# A nanobody against an archaeal DUF424 protein

Let's begin with a phenylalanine, an aromatic ring on a strand of our target, a DUF424 domain-containing protein from a Thermoprotei archaeon. Around it lay a site built mostly of strands, mixing hydrophobic and charged side chains.

Target sequence: MPSQPSNAGKDPQTKAKSEKLFFVKVHSHGADVVVAVCDRELLGKNFTEGDFVLEIREEFYGGKLATFDEVYELMRTATIVNVIGEKIVGELVRRKIIEEEALIHICGIPHVQIITV

Starting nanobody: QVQLVESGGGSVQAGGSLRLSCAASGNTSSIYAMGWFRQAPGKEREGVAALEDLIGLKYYADSVKGRFTVSLDNAKNTVYLQMNSLKPEDTALYYCAAGVRPIGGLIPRPEKYDYWGQGTQVTVSA

Predicted structure:
């Protein structure tokens, strides 16, 4: 009769690769549905560079952690998409959802706003 | 429709301070950006300070950094411009503006703002 021993400790594989996750939050603002997306590591950080001061606010971005595909499905439901971060913007460019010429940089961080009429 | 009413302008000696206020009324839930512009005689209108509060973004023109602070009181739908260490070159007509679409970290330009106040004069004497 085989028995499974208790695995009280985590094996070394708990450092395993993980799928990239992004913060995504959905808002109503006026007549718009706004989807806010940022790289996971940016939430709550503050930046000042040049003429800009930027806070990656939990109130705006601090929704759920989601895979790119989940983020993209939410983006398609929005009238305004606000995206900030090297990783999420990089995915949008790599998948040819946006052109690299459409992004701007705020405090050195890539940013894209997509507005649907 | 959004209406903007500025107040707080006036005359002050160099080194002094003023606080401008801009109260927004009407369909204020549609506002994404608010900003302060100024125009001195014979000069182009320029962005002074702006904010997109929803996304946590503020802008300050190089000529005012460290001296001016823009802020928003959401409960009163009022944006402020605290102006410290004023210089004669800050003399201008100051306009409040509101945009109903995201501007997204671009330097504030007048054509991106949909509603404007009538302006309040700031005069700084040497």
């Amino acid at each position: 009769m085989p028995s499974q021993p208790s695995n009280a400790g985590k094996d070394p594989q708990t450092k395993a690769k993980s799928e990239k996750l992004f913060f995504v939050k959905v808002h109503s603002h006026g007549a718009d549905v706004v989807v806010a997306v940022c790289d996971r590591e940016l939430l709550g950080k503050n930046f000042t560079e040049g003429d800009f001061v930027l806070e990656i606010r939990e109130e705006f971005y601090g929704g759920k952690l989601a895979t790119f595909d989940e983020v993209y499905e939410l983006m398609r439901t929005a009238t305004i998409v606000n995206v900030i971060g090297e990783k999420i913007v990089g995915e949008l460019v790599r998948r040819k959802i946006i052109e690299e010429e459409a992004l701007i940089h705020i405090c050195g961080i890539p940013h894209v706003q997509i507005i649907t009429v | 429709q959004v209406q903007l009413v500025e107040s707080g302008g006036g005359s002050v000696q160099a080194g002094g301070s003023l606080r401008l206020s801009c109260a927004a009324s009407g369909n204020t839930s549609s506002i994404y950006a608010m900003g302060w512009f100024r125009q001195a005689p014979g000069k182009e209108r320029e962005g002074v300070a702006a904010l997109e509060d929803l996304i946590g973004l503020k802008y300050y023109a190089d000529s005012v950094k460290g001296r001016f602070t823009v802020s928003l009181d959401n409960a009163k739908n009022t944006v402020y411009l605290q102006m410290n260490s004023l210089k004669p070159e800050d003399t201008a007509l100051y306009y409040c503006a509101a945009g109903v679409r995201p501007i997204g970290g671009l330097i504030p330009r007048p054509e991106k703002y949909d509603y404007w106040g009538q302006g309040t004069q700031v005069t700084v004497s040497a």

All structures and all shifts in binding here were computed, and none was checked by experiment. Numbering runs sequentially along each chain, without an antibody scheme.

That phenylalanine was target F52. The binder's CDR2 and adjoining framework lay alongside it, pairing backbones with target D51, V53 and E55. CDR1 met target H29, and CDR3 reached target I80, I104 and Q113. Each step edited the best binder so far, which we'll call the template.

## 1. D53V + G104R

This pair, in CDR2 and CDR3, was predicted to weaken binding greatly. Valine kept the backbone hydrogen bond to target R57, but arginine lost glycine's bond to target Q113, and binder L106 left target I104. Either edit could have been responsible.

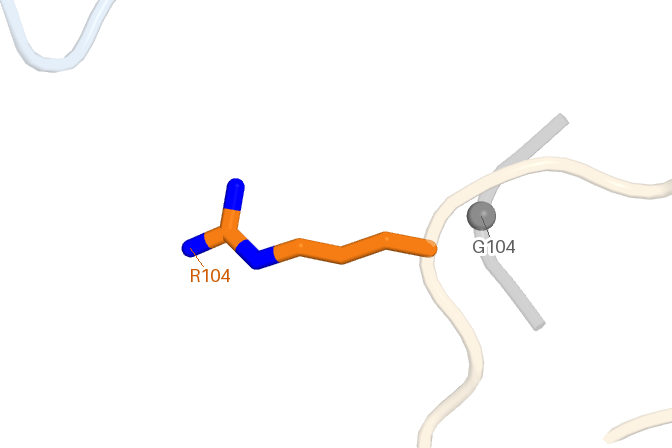
G104R with the old binder laid onto the new pose, the old side chain gray and the new orange; target residues, blue in these close-ups, are too distant to appear. Each close-up shows one of several predicted models, with close polar atoms joined by dashes; the text counts only contacts that most of the models share.

## 2. G99A + I107P

These CDR3 edits scored above the starting design and became the template. Position 99 made no lasting target contact either way, while proline rested against target F52, which isoleucine had only grazed. Either edit might have stiffened the loop, so neither could claim the credit.

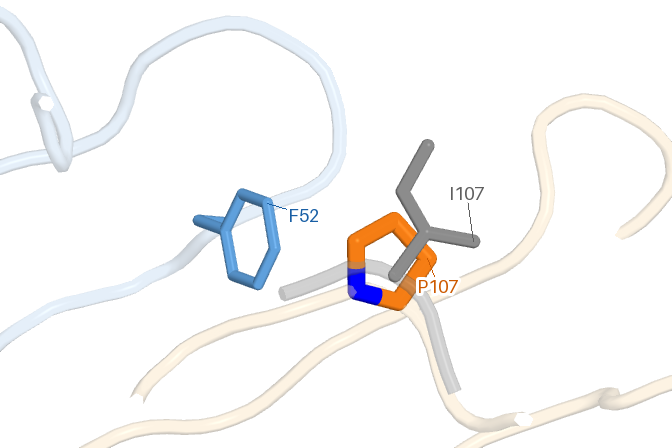
I107P beside target F52.

## 3. D53N

In CDR2, D53N brought a predicted loss. The template's aspartate held target R57 through a backbone hydrogen bond and a salt bridge, whereas asparagine hardly reached it. The two side chains are similar in size, suggesting that negative charge helped here.

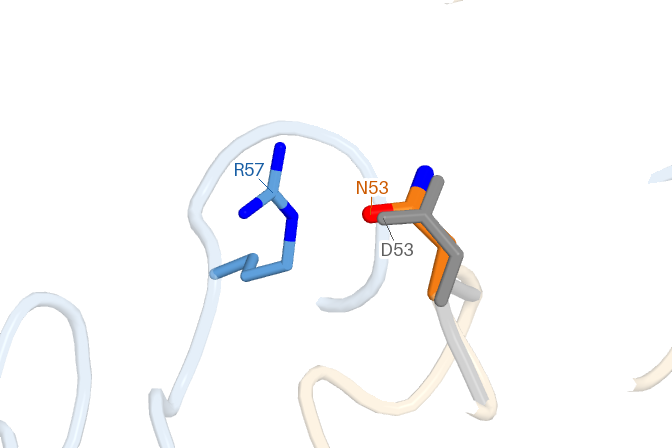
D53N beside target R57.

## 4. L57N

With L57N in CDR2, the binder was far less likely to bind, by the model. Leucine had nestled against target F52, L54 and I106; with asparagine, no reliable pose emerged. A polar amide was presumably a poor match for that greasy patch.

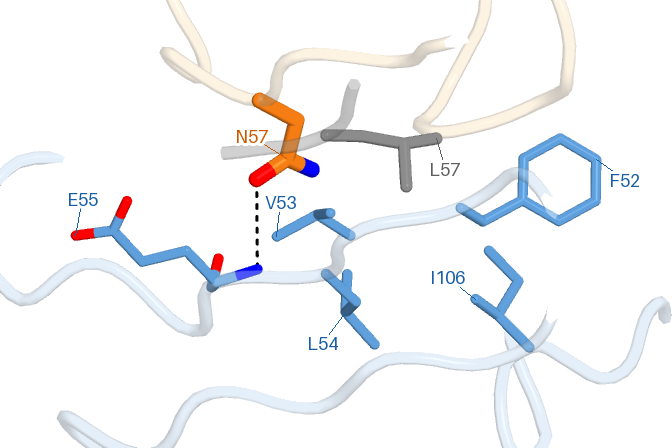
L57N with target F52, V53, L54, E55 and I106.

## 5. Y32R + L57I

Editing CDR1 and CDR2 this way gave a large predicted loss. Tyrosine had lain against target H29 and I80 and hydrogen-bonded to D32, while leucine covered the patch around target F52. The new complex could not be placed confidently, so we cannot separate losing the ring from reshaping the hydrophobic side chain.

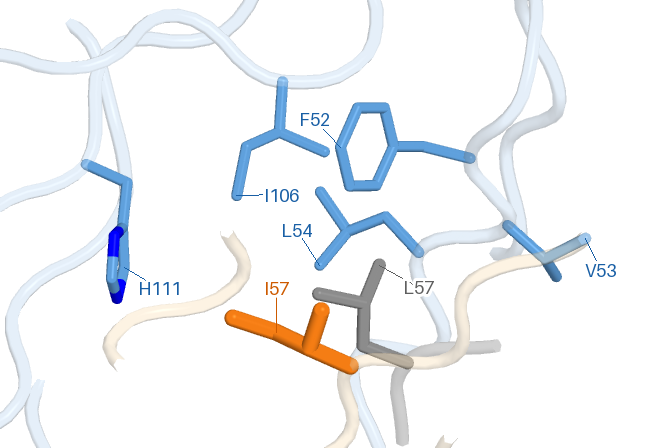
L57I with target F52, V53, L54, I106 and H111.

## 6. S29N + P102N

These asparagines, in CDR1 and CDR3, scored below the template. Position 29 kept its backbone bonds to target H29 and G30. Position 102 traded proline's contact with target I80 and I115 for a light brush with I80 and Q113. Lost hydrophobic contact was the likelier cause, though it was not isolated.

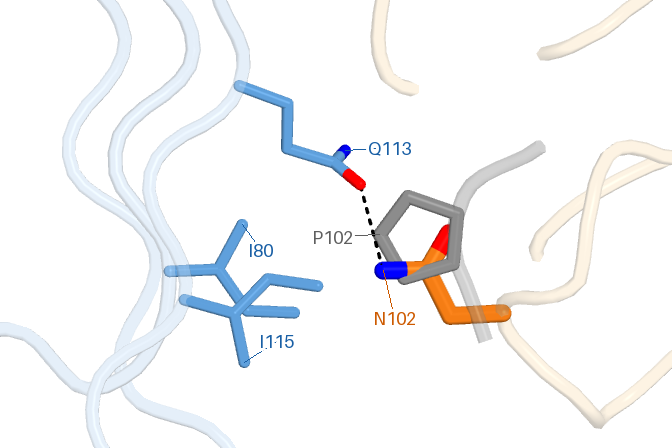
P102N with target I80, Q113 and I115.

## 7. T28I + L54G

The model predicted weaker binding for this pair. CDR1 position 28 stayed clear of the target. In CDR2, glycine made a backbone bond to target R57 but had no side chain to replace leucine against target H29 and F60, which plausibly accounted for the loss.

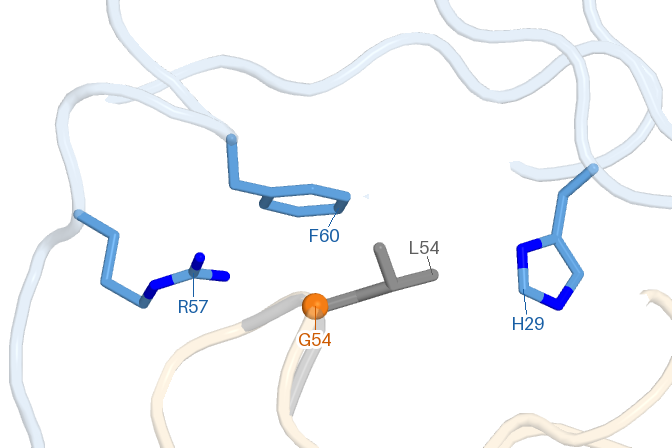
L54G with target H29, R57 and F60.

## 8. D53G + G105L

This CDR2 and CDR3 combination fell far below the template in predicted binding, and its pose was uncertain. It removed the salt bridge to target R57 and added bulk where glycine had skimmed target F52, I104 and I106. Either change might have unsettled the interface.

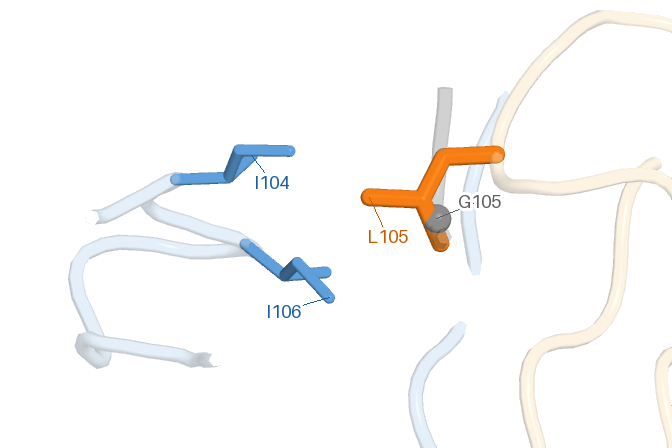
G105L with target I104 and I106.

## 9. G105N

Alone, G105N in CDR3 was predicted to weaken binding sharply. Asparagine pressed against target I104 and I106, and binder I55 gained a backbone bond to target Y61, so added contacts did not explain the result. Perhaps the loop needed glycine's small size or backbone freedom.

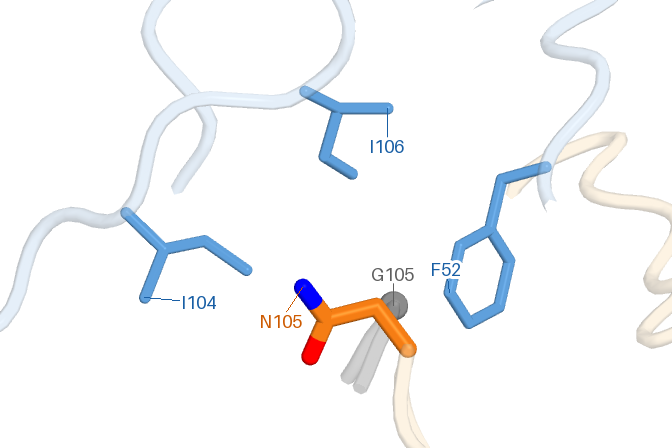
G105N with target F52, I104 and I106.

## 10. D53E + P108S

Together these edits gave a predicted gain and became the template. In CDR2, glutamate kept the negative charge and the backbone bond to target R57, though not the salt bridge. CDR3 position 108 remained out of contact.

Binder L54 shifted from target H29 and F60 toward V34 and bonded through its backbone to Y61. Binder Y32 gained a bond to target H29's backbone, while binder L57 lost target I106. This reshuffling did not reveal which edit helped.

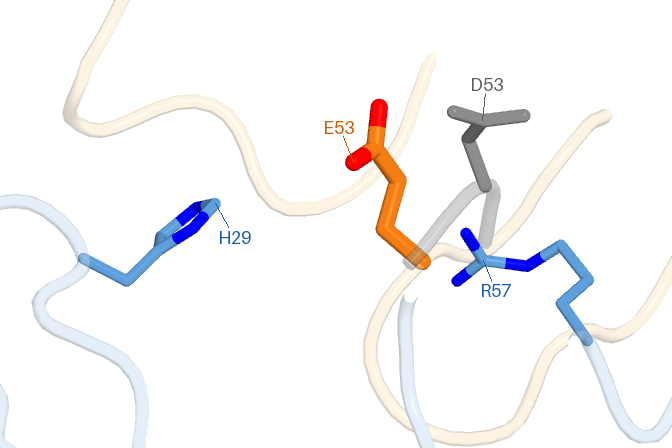
D53E with target H29 and R57.

## 11. E53D + L54F

This CDR2 pair scored below the template. Aspartate preserved the backbone bond to target R57. Binder L54 had touched target V34 and I80, with backbone bonds to Y61 and N82; phenylalanine met V34 and F60 and lost those bonds. The ring may have fitted poorly, but reverting position 53 could also have contributed.

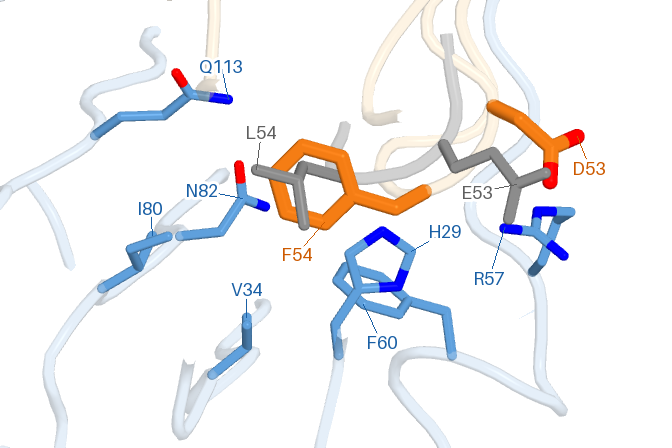
L54F + E53D with target H29, V34, R57, F60, I80, N82 and Q113.

## 12. L54P

Proline at this CDR2 position produced a large predicted loss. It touched target F60, giving up leucine's contacts with V34 and I80 and its backbone bonds to Y61 and N82. Proline restricts the backbone and lacks an amide hydrogen, either of which could have disrupted the loop's fit.

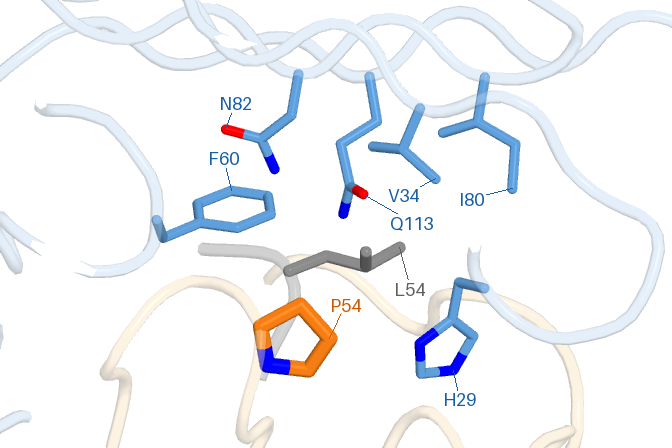
L54P with target H29, V34, F60, I80, N82 and Q113.

## 13. L57P

L57P, also in CDR2, left the binder much less likely to bind, by the model. The pose changed, with proline meeting target F60 and Y61 where leucine had met F52 and L54. Proline probably suited neither that patch nor the backbone pairing on either side.

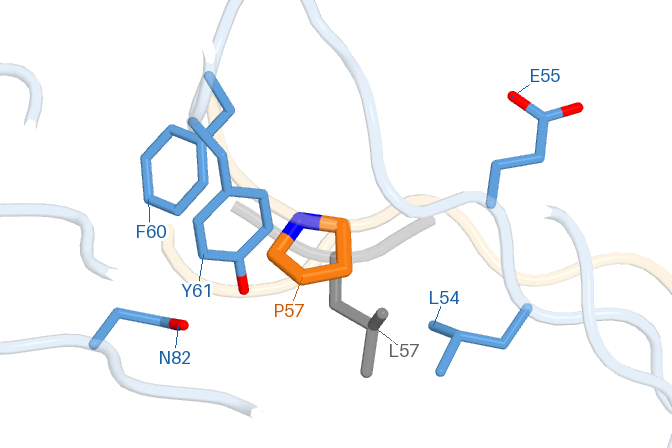
L57P with target L54, E55, F60, Y61 and N82, the old binder laid onto the new pose.

## 14. L54T + G56A

These CDR2 edits scored far below the template. Threonine kept the backbone bond to target N82 but left V34 and I80 for H29. Alanine retained glycine's pairing with target E55 and touched Y61. Farther along, binder K65 lost its salt bridge to target D51.

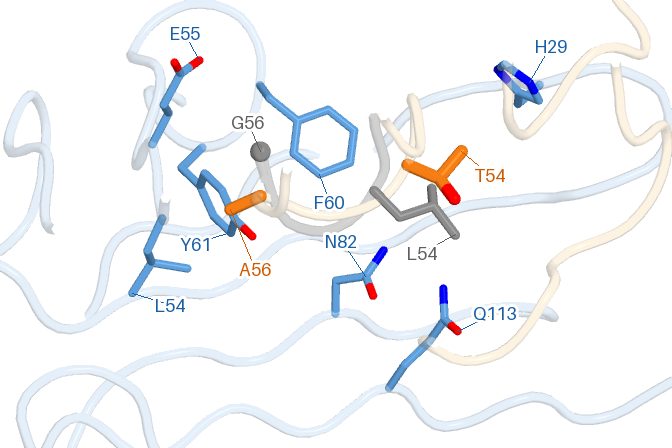
L54T + G56A with target H29, L54, E55, F60, Y61, N82 and Q113.

## 15. L54T

By itself, L54T was also predicted to weaken binding greatly, so the previous loss did not require G56A. Threonine again left target V34 and I80 for H29, and binder I55 lost target I106. A short, polar side chain branching near the backbone apparently could not reproduce leucine's fit.

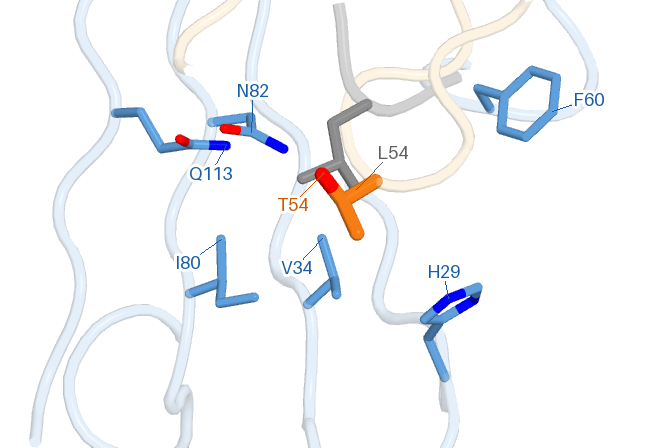
L54T with target H29, V34, F60, I80, N82 and Q113.

## 16. P107I

Restoring isoleucine in CDR3 was predicted to strengthen binding, and this became the template. Contact with target F52 faded to a graze, but binder E52 gained a hydrogen bond to target Q113. Binder L54 exchanged target V34 and Y61 for F60 and a backbone bond to R57. The benefit was probably indirect, and proline's closer contact in step 2 was evidently dispensable in this setting.

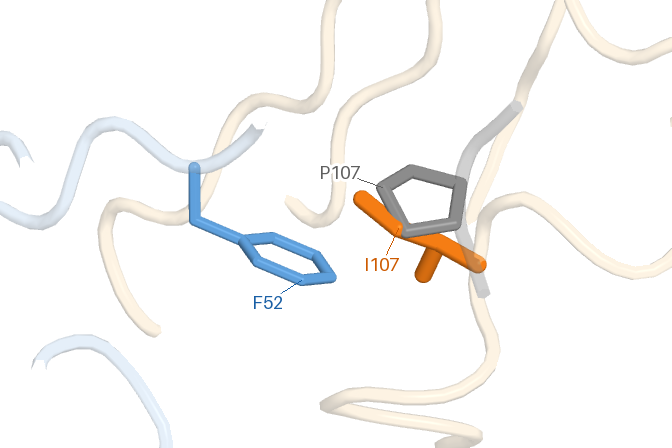
P107I beside target F52.

## 17. S29Y + Y32N

A large predicted loss followed these CDR1 edits. Tyrosine at 29 leaned on target G30 but lost serine's backbone bonds to H29 and G30. Asparagine at 32 only brushed target H29, abandoning I80 and the hydrogen bond to D32. Both positions lost their hold, so both may have contributed.

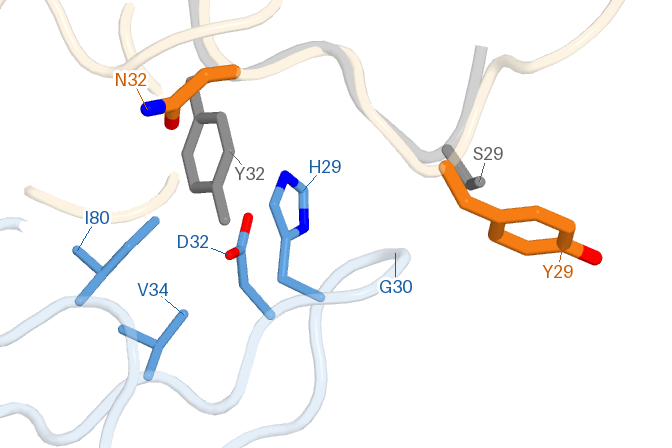
Y32N + S29Y with target H29, G30, D32, V34 and I80.

## 18. Y59L

Y59L in CDR2 scored far below the template and yielded no dependable pose. Tyrosine had lain across target D51 and F52. Its flat ring and polar tip may have suited this half-charged, half-aromatic surface in a way leucine could not.

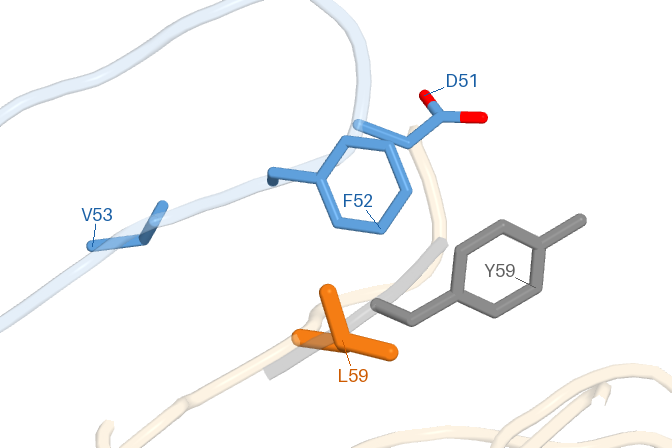
Y59L with target D51, F52 and V53.

## What this target wanted

The best design came from step 16 and carried D53E + G99A + P108S. It scored far above the start, with a confidently modelled interface, although none of those edits was tested alone.

Final nanobody: QVQLVESGGGSVQAGGSLRLSCAASGNTSSIYAMGWFRQAPGKEREGVAALEELIGLKYYADSVKGRFTVSLDNAKNTVYLQMNSLKPEDTALYYCAAAVRPIGGLISRPEKYDYWGQGTQVTVSA

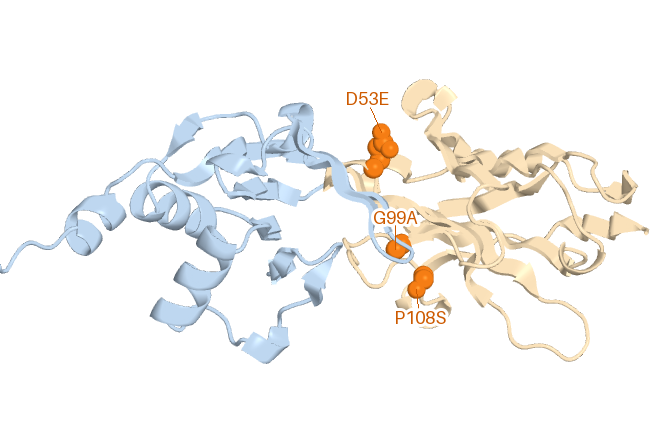
The final complex, with the target pale blue, the binder pale orange and side chains that differ from the start as orange spheres.

The predictions favored a CDR2 paired along the target's strand, with binder G56, K58 and Y60 making the backbone bonds and K65 meeting target D51. They favored leucine at binder 57 against target F52, L54 and I106, tyrosine at 59 over target D51 and F52, leucine at 54 near target F60, and an acidic residue at 53 near target R57.

In CDR3, they favored glycine at 105 and, in the final setting, isoleucine over proline at 107. Paired edits gave more tentative support for binder Y32 against target H29, D32 and I80, P102 against target I80 and I115, and G104 beside target Q113.

They disfavored proline or small polar side chains at binder 54 and 57, loss of the ring at 59, and added bulk at 105. Above all, extra contact at an edited position did not guarantee stronger predicted binding.